# Reshaping an antibody interface against FlbD

An aspartate sits beside a proline in a loop of the Actinomycetes flagellar protein FlbD, placing a negative charge among the strands and loops that our antibody Fv is designed to cover.

Target sequence: MITLTRLSGSAFVLNSDLIERIDCTPDTVITLIDGKKYVVSESLETIVDAVRDYRSQVVAFGSQIAEAPPPPLRSARGNEPEHASSERSNLVPLARPHGEC

Starting design: VH: EVQLVQSGAEVKKPGASVKVSCKASGYTFTTYWGHWVRQAPGQGLEWIGGIWIGEGNTKYRRKFQGRVTMTADTSTSTVYMELSSLRSEDTAVYYCTRLGDSDDYGGLEYWGQGTLVTVSS VL: DVQVTQSPSSLSASVGDRVTITCRSSQSIEDDDLENSLSWYLHKPGKAPQLLIYGISNRASGVPDRFSGSGSGTDFTLTISSLQPEDFATYYCLQQYLTRYTFGQGTKVEIK

Computed backbone of the complex, before any changes:
Amino acid sequence: MITLTRLSGSAFVLNSDLIERIDCTPDTVITLIDGKKYVVSESLETIVDAVRDYRSQVVAFGSQIAEAPPPPLRSARGNEPEHASSERSNLVPLARPHGEC
Amino acid sequence: EVQLVQSGAEVKKPGASVKVSCKASGYTFTTYWGHWVRQAPGQGLEWIGGIWIGEGNTKYRRKFQGRVTMTADTSTSTVYMELSSLRSEDTAVYYCTRLGDSDDYGGLEYWGQGTLVTVSS
Amino acid sequence: DVQVTQSPSSLSASVGDRVTITCRSSQSIEDDDLENSLSWYLHKPGKAPQLLIYGISNRASGVPDRFSGSGSGTDFTLTISSLQPEDFATYYCLQQYLTRYTFGQGTKVEIK
């Protein structure tokens, strides 16, 4: 998830995993895998950096969690891990994209 | 409330440069584009370009490319437009302006008071 | 660059008349989530331009109900349903296409 800015100045959060391509000719246009398009104020390079920083922080934080003591065993009848330490879809801290909200 | 306050009138000779300032208040300066529009005497409105304060990236109308430079100072919430190699045709009132806060399209809702730039020999 | 043509370039009308100004763009305003649209402005000598209509048909805050906008594709219209003395001004359309902004040449409305 990265924070981006519309041309109006309003902020929004985009699921960066859905980005198919980014064009800058010279407008910065993000195309998602379903063909939906967003025009944003950020430069192409800023978006690339934000996505890299997000993914890097996911990996770094996942490594820190893996070094933590194992979570206590639950003795309850719903014995699923409750959102603990899954890197596949559930990031405990939100990665910080470039830009502020 | 949103306010845009511009610098005072300027008189310049052909070939000189002018730098007009626009001090912003009443909103989060860094999230918005600052736009510049001019009107020469007896002419219509003309968009010059804009700067996104967040990164300082700029978009200029092609006829001004190479003569215009837009900058911002986040510490003073001020946008600048510098126009070089001035000609008599650059005599105009210059406005800074900002889009409204619509989620779709806001239009240029907020305007500075205008700055008269006169280019004469 | 997108070209935007207004018509008429000027008109004369009486108080109470219905006035129609048109704006034609060389680039269609068809988008899903792109920031492409058309807006209308009123400009009087010695004052900054005033936003009347944004997003083709939305009145800006404080704009009287007599102002309305319509259109699609390349053709757009500003209508003043009952002209008032304070409506003497020059009117401009503005097309935003992505980060590019193009004004029409203006329409001067003169009150008799």
């Amino acid at each position: 998830m990265i924070t981006l800015t519309r041309l109006s100045g309003s902020a929004f959060v985009l699921n960066s995993d859905l980005i198919e391509r980014i064009d800058c000719t010279p407008d910065t246009v993000i195309t998602l895998i379903d063909g939906k398009k967003y025009v944003v104020s950020e430069s192409l390079e800023t978006i690339v950096d934000a996505v890299r920083d997000y993914r890097s922080q996911v990996v770094a934080f996942g490594s820190q969690i893996a070094e933590a003591p194992p979570p206590p065993l639950r003795s309850a009848r719903g014995n699923e891990p409750e959102h603990a330490s899954s890197e596949r879809s559930n990031l405990v801290p939100l990665a910080r994209p470039h830009g502020e909200c | 409330e949103v306010q845009l306050v511009q610098s005072g009138a300027e008189v310049k000779k052909p070939g000189a440069s002018v730098k007009v300032s626009c001090k912003a208040s009443g909103y989060t300066f860094t999230t918005y584009w600052g736009h510049w529009v001019r009107q020469a005497p007896g002419q219509g409105l003309e968009w010059i370009g804009g700067i996104w304060i967040g990164e300082g990236n700029t978009k200029y109308r092609r006829k001004f490319q190479g003569r215009v430079t837009m900058t911002a100072d986040t510490s003073t919430s001020t946008v600048y437009m510098e126009l070089s190699s001035l000609r008599s045709e650059d005599t105009a009132v210059y406005y800074c302006t900002r889009l409204g806060d619509s989620d779709d399209y806001g239009g240029l809702e907020y305007w500075g008071q205008g700055t008269l730039v006169t280019v004469s020999s | 660059d997108v070209q935007v043509t207004q018509s008429p370039s000027s008109l004369s009308a009486s108080v109470g008349d219905r006035v129609t100004i048109t704006c034609r763009s060389s680039q269609s305003i068809e988008d899903d989530d792109l920031e492409n649209s058309l807006s209308w402005y009123l400009h009087k000598p010695g004052k900054a331009p005033q936003l009347l209509i944004y997003g083709i048909s939305n009145r800006a805050s404080g704009v009287p109900d007599r102002f309305s906008g319509s259109g699609s594709g390349t053709d757009f219209t500003l209508t003043i349903s009952s002209l008032q003395p304070e409506d003497f001004a020059t009117y401009y359309c503005l097309q935003q296409y992505l980060t590019r902004y193009t004004f029409g040449q203006g329409t001067k409305v003169e009150i008799k």

All structures and binding effects here are predicted by a model, and none is an experimental finding. Binder residues are labelled VH or VL and numbered sequentially along each chain. Each mutant is compared with the working design, the best so far, and replaces it only by improving on it.

## 1. VH Y32N/D103N and VL Q96L

The change is VH Y32N/D103N with VL Q96L, and the predicted verdict is strongly destabilizing for binding. VH Y32 in CDR-H1 originally rests against target S8 and G9, while VH D103 and VL Q96 only graze target R6 and L7, respectively. The mutant cannot be placed reliably. Losing the aromatic ring is a plausible but unisolated cause.

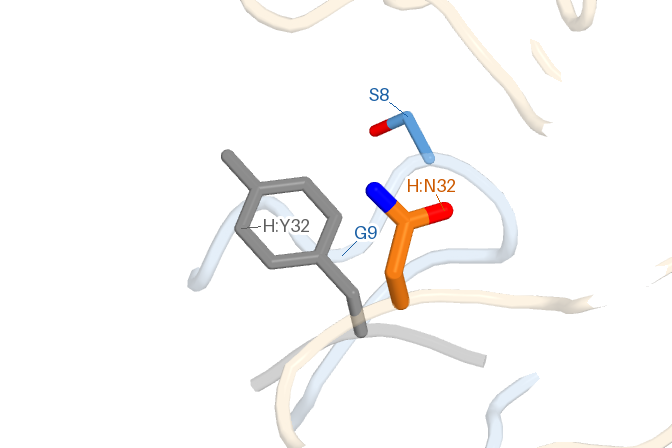
VH Y32N near target S8 and G9, with the old side chain gray, the new one orange and target residues blue. Here and below, any dashes link polar atoms that lie close in one sampled model; only those that persist from model to model count as bonds in the text.

## 2. VL T99F

Through VL T99F, predicted affinity falls sharply. This CDR-L3 threonine lies against target L7 and D27, hydrogen bonding to the aspartate through both side chain and backbone. Phenylalanine is bulkier and lacks the hydroxyl, which may explain why no convincing complex emerges.

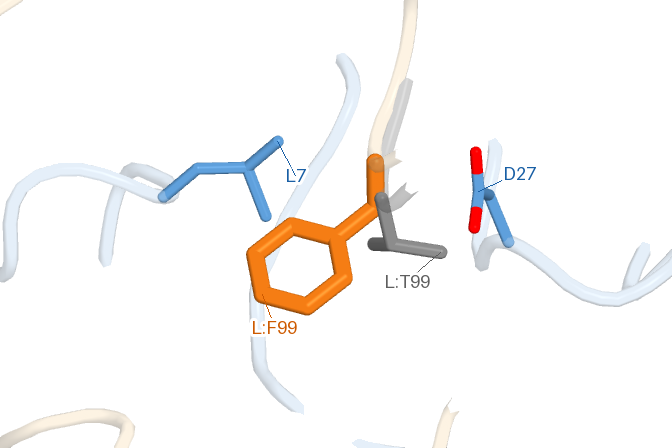
VL T99F near target L7 and D27.

## 3. VH T31H

We can call VH T31H about neutral for predicted binding. Either residue merely brushes target T5 and G9, suggesting that this CDR-H1 position is peripheral.

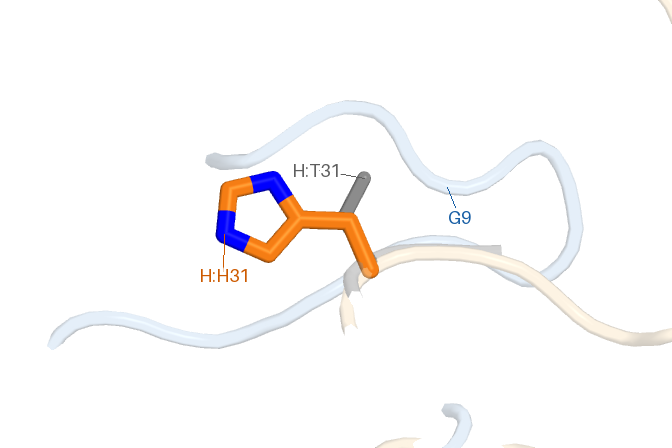
VH T31H near target G9.

## 4. VH G100V

For VH G100V, the computed verdict is destabilizing for binding. Both residues make only glancing contact with target S8, so the contacts offer no explanation. CDR-H3 may need glycine's backbone freedom.

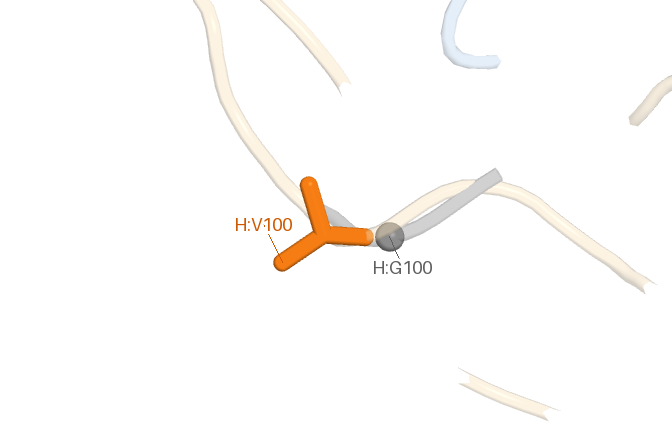
VH G100V, with no target residue close enough to draw.

## 5. VH K59M

VH K59M modifies CDR-H2, and predicted affinity rises. Lysine scarcely reaches target P26, whereas methionine settles against it, although VL L98 loses its packing with target V39. An uncharged, flexible side chain probably suits the nonpolar proline ring. The mutation enters the working design.

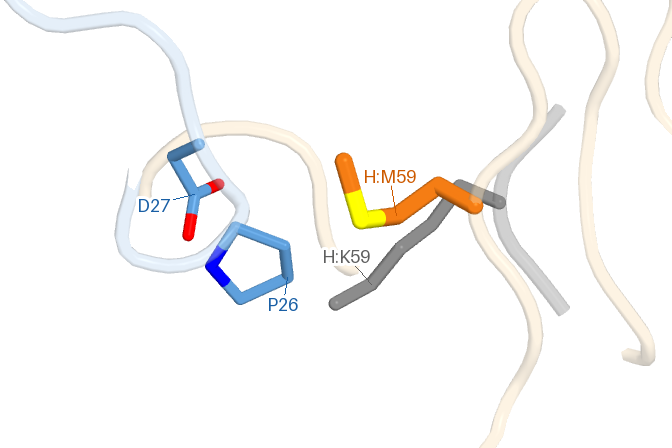
VH K59M near target P26 and D27.

## 6. VH T31Y/W52N/M59Y/D103H

VH T31Y/W52N/M59Y/D103H counts as a heavy loss for predicted binding. Beforehand, VH W52 covers target T5, S41 and E42, VH M59 meets target P26, and the other two positions make marginal contact. Afterward, the binding arrangement is uncertain. Small, polar asparagine probably cannot replace tryptophan's broad surface, but all four mutations remain suspects.

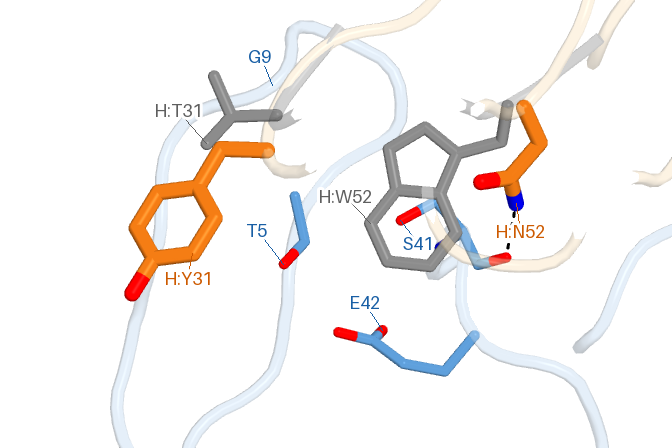
VH W52N/T31Y near target T5, G9, S41 and E42.

## 7. VH E55H

The mutation is VH E55H, and the modelled effect on binding is severely destabilizing. This CDR-H2 glutamate packs against target E42 and T46, and hydrogen bonds to target T46 and to the side chain and backbone of target S43. With histidine, no dependable pose is found. An imidazole ring presumably cannot reproduce the carboxylate's arrangement of acceptors.

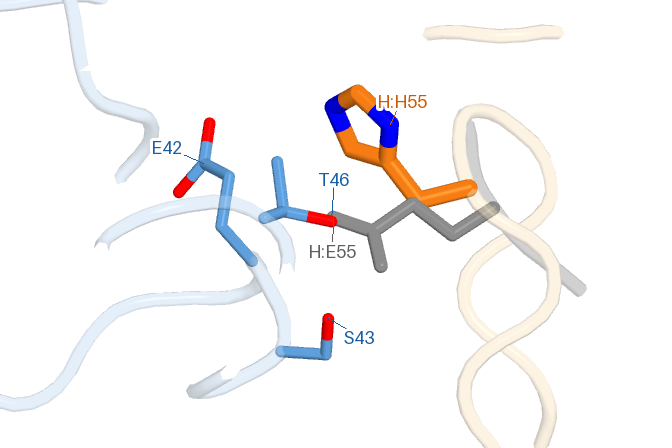
VH E55H near target E42, S43 and T46.

## 8. VH W52F/N57R/S102G and VL L98M

With VH W52F/N57R/S102G and VL L98M, expected affinity rises. VH R57 keeps asparagine's hydrogen bond to the target S41 backbone, adds others to target T28 and the P26 backbone, and leans on target S43. Arginine's length and multiple donors seem well suited to spanning these groups.

VH F52 preserves tryptophan's packing partners. VL M98 reaches target V39 as well as D27, while VH G102 gives up a backbone hydrogen bond to target S8. All four mutations are carried forward, their individual contributions unresolved here.

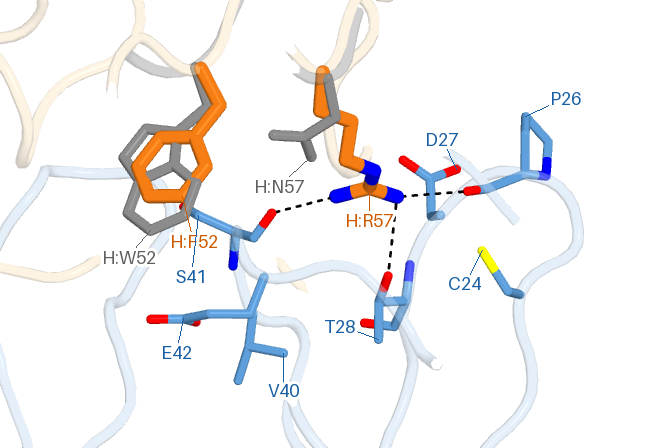
VH N57R/W52F near target C24, P26, D27, T28, V40, S41 and E42.

## 9. VH T31V/R57K/M59K/D104Y

We can judge VH T31V/R57K/M59K/D104Y a major setback for predicted binding. VH Y104 forfeits aspartate's salt bridge to target R6. VH K57 finds the target E42 backbone but loses that of P26, and VH K59 trades packing on that proline for a hydrogen bond to its backbone. VH V31 stays peripheral. Packing on target T5, L7 and V39 also thins, so the damage may be distributed.

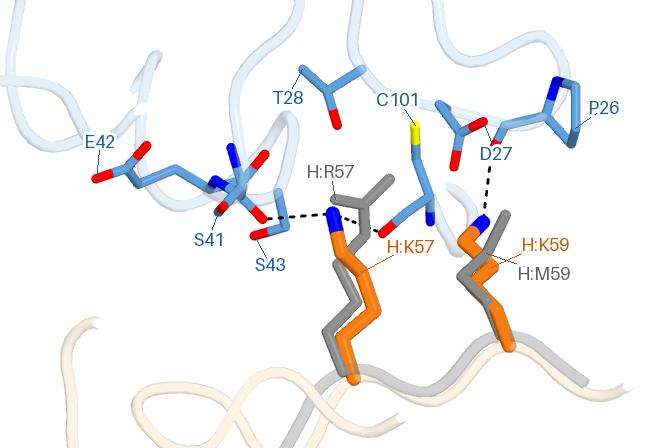
VH R57K/M59K near target P26, D27, T28, S41, E42 and S43.

## 10. VH T31N

For VH T31N, the predicted verdict is roughly neutral. Asparagine skims target T5 and G9 just as threonine does. The VH G102 backbone gains hydrogen bonds to target S8 and S10 without evident benefit, and the working design stands.

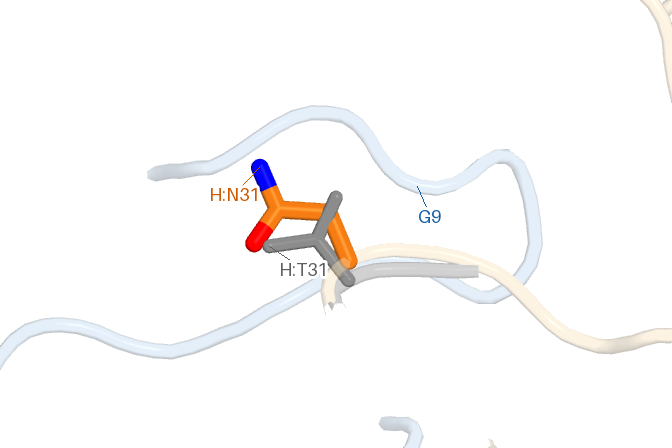
VH T31N near target G9.

## 11. VH T31N/G54R and VL Q96R

Through VH T31N/G54R and VL Q96R, computed affinity rises. Where glycine has no lasting contact, VH R54 in CDR-H2 hydrogen bonds to target T5 and forms a salt bridge with target E42. VH N31 and VL R96 remain marginal, and VH M59 extends its packing to target D27. The new charge pair is the likeliest explanation, though VH G54R is never tested alone. All three mutations join the working design.

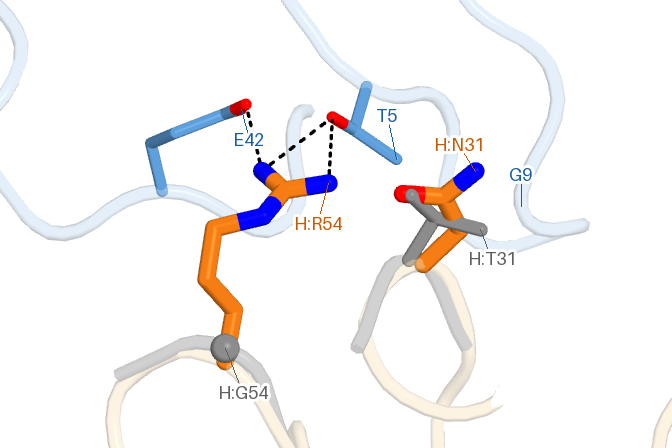
VH G54R/T31N near target T5, G9 and E42.

## 12. VH M59K and VL M98L/R100L

VH M59K with VL M98L/R100L rates as a large loss in modelled binding. VH K59 still packs against target P26 and gains a salt bridge to target D27. VL L98 retains target D27 and V39, while VL L100 loses arginine's faint contact with target P26 and D27. These contacts do not explain so large a drop, although removing arginine near the aspartate may contribute.

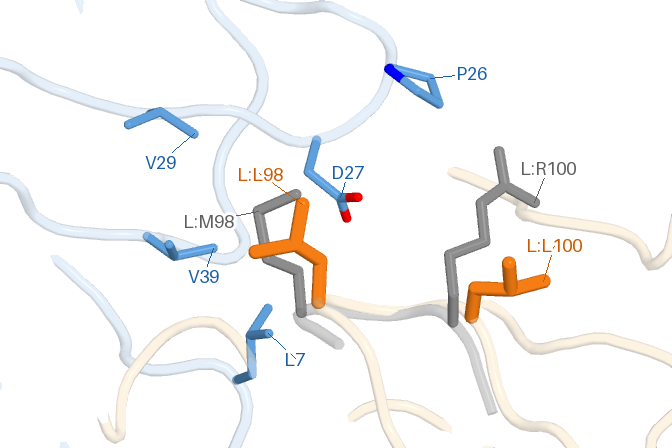
VL M98L/R100L near target L7, P26, D27, V29 and V39.

## 13. VL R96D/M98L/T99S

The change is VL R96D/M98L/T99S, and the prediction is weaker binding. VL S99 keeps the hydrogen bonds to target D27 but, lacking threonine's methyl group, no longer packs against it or target L7. VL L98 loses target V39, and VL D96 makes no stable contact. The salt bridge from VH D104 to target R6 also disappears, as does VL E35 packing on target L7. Preserving the hydroxyl appears insufficient in this combination.

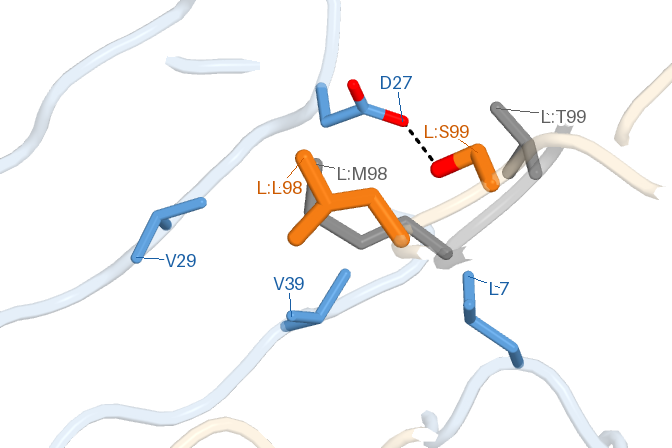
VL M98L/T99S near target L7, D27, V29 and V39.

## 14. VH N31V/R57N/L99P

With VH N31V/R57N/L99P, predicted affinity falls steeply. VH N57 retains only the hydrogen bond to the target S41 backbone, and VH V31 remains at the margin. VH P99 loses leucine's packing on target S8, and its constrained backbone may distort CDR-H3.

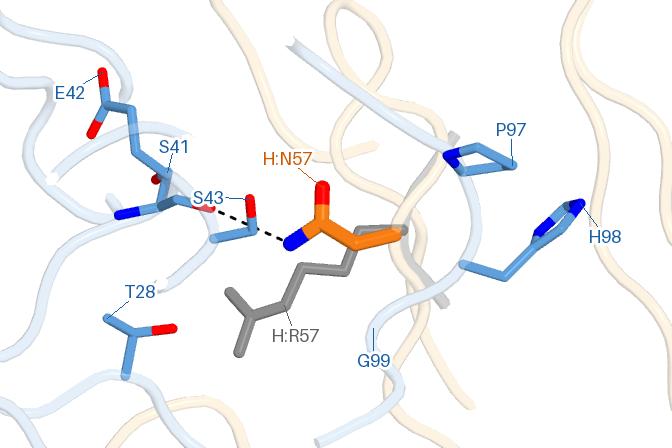
VH R57N near target T28, S41, E42, S43, P97, H98 and G99.

## 15. VH R57N

We can call VH R57N alone a loss for predicted binding. Asparagine holds the target S41 backbone but relinquishes target P26, T28 and S43, supporting the inference that arginine's reach matters. The decline is smaller than in mutant 14, which suggests an added cost there, probably from the proline.

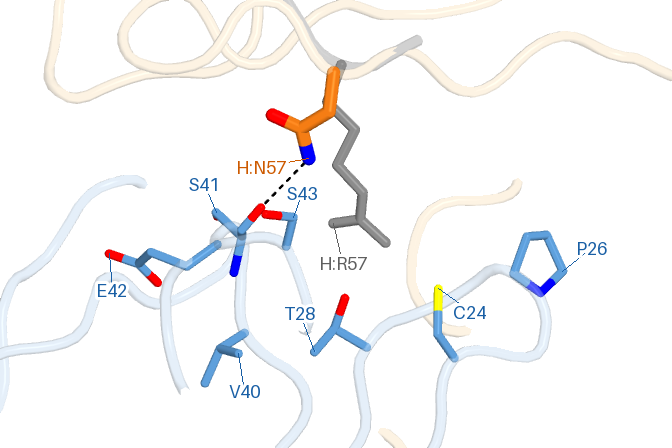
VH R57N near target C24, P26, T28, V40, S41, E42 and S43.

## 16. VH F52T/E55H/G100K and VL T99N

For VH F52T/E55H/G100K with VL T99N, the computed verdict is strongly destabilizing for binding. The mutant removes the ring against target T5 and S41, the carboxylate at target S43 and T46, the glycine near target S8 and the threonine at target D27. No trustworthy pose results. VH E55H is very damaging alone in mutant 7 and could suffice here.

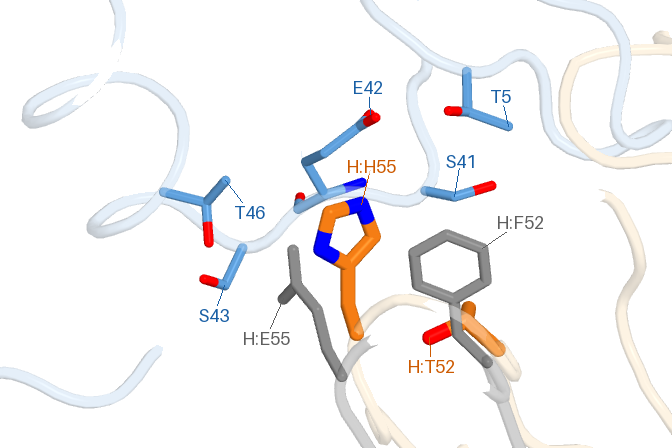
VH E55H/F52T, laid onto the working design's pose, near target T5, S41, E42, S43 and T46.

## What FlbD asks of a binder

The best design is mutant 11, carrying VH T31N/W52F/G54R/N57R/K59M/S102G and VL Q96R/L98M. It is predicted to bind far better than the starting design, through a confidently modelled interface.

Final design: VH: EVQLVQSGAEVKKPGASVKVSCKASGYTFTNYWGHWVRQAPGQGLEWIGGIFIREGRTMYRRKFQGRVTMTADTSTSTVYMELSSLRSEDTAVYYCTRLGDGDDYGGLEYWGQGTLVTVSS VL: DVQVTQSPSSLSASVGDRVTITCRSSQSIEDDDLENSLSWYLHKPGKAPQLLIYGISNRASGVPDRFSGSGSGTDFTLTISSLQPEDFATYYCLQRYMTRYTFGQGTKVEIK

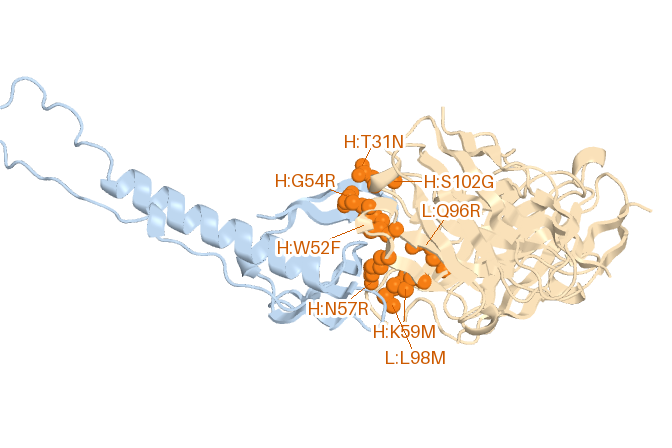
The final complex, with the target pale blue, the binder pale orange and side chains that differ from the start as orange spheres.

The predictions most directly favor glutamate at VH 55 for target S43 and T46, arginine at VH 57 to span target P26, T28 and S41, methionine at VH 59 against target P26, and threonine at VL 99 for target L7 and D27. Combined mutants lend weaker support to aromatic rings at VH 32 and 52, methionine at VL 98, and complementary charges: VH R54 facing target E42, and VH D104 facing target R6.

They disfavor histidine at VH 55, a short amide at VH 57, a bulky ring at VL 99, valine at VH 100 and probably proline at VH 99. They also caution against judging a mutant by one new salt bridge or hydrogen bond, since either can appear while predicted binding declines.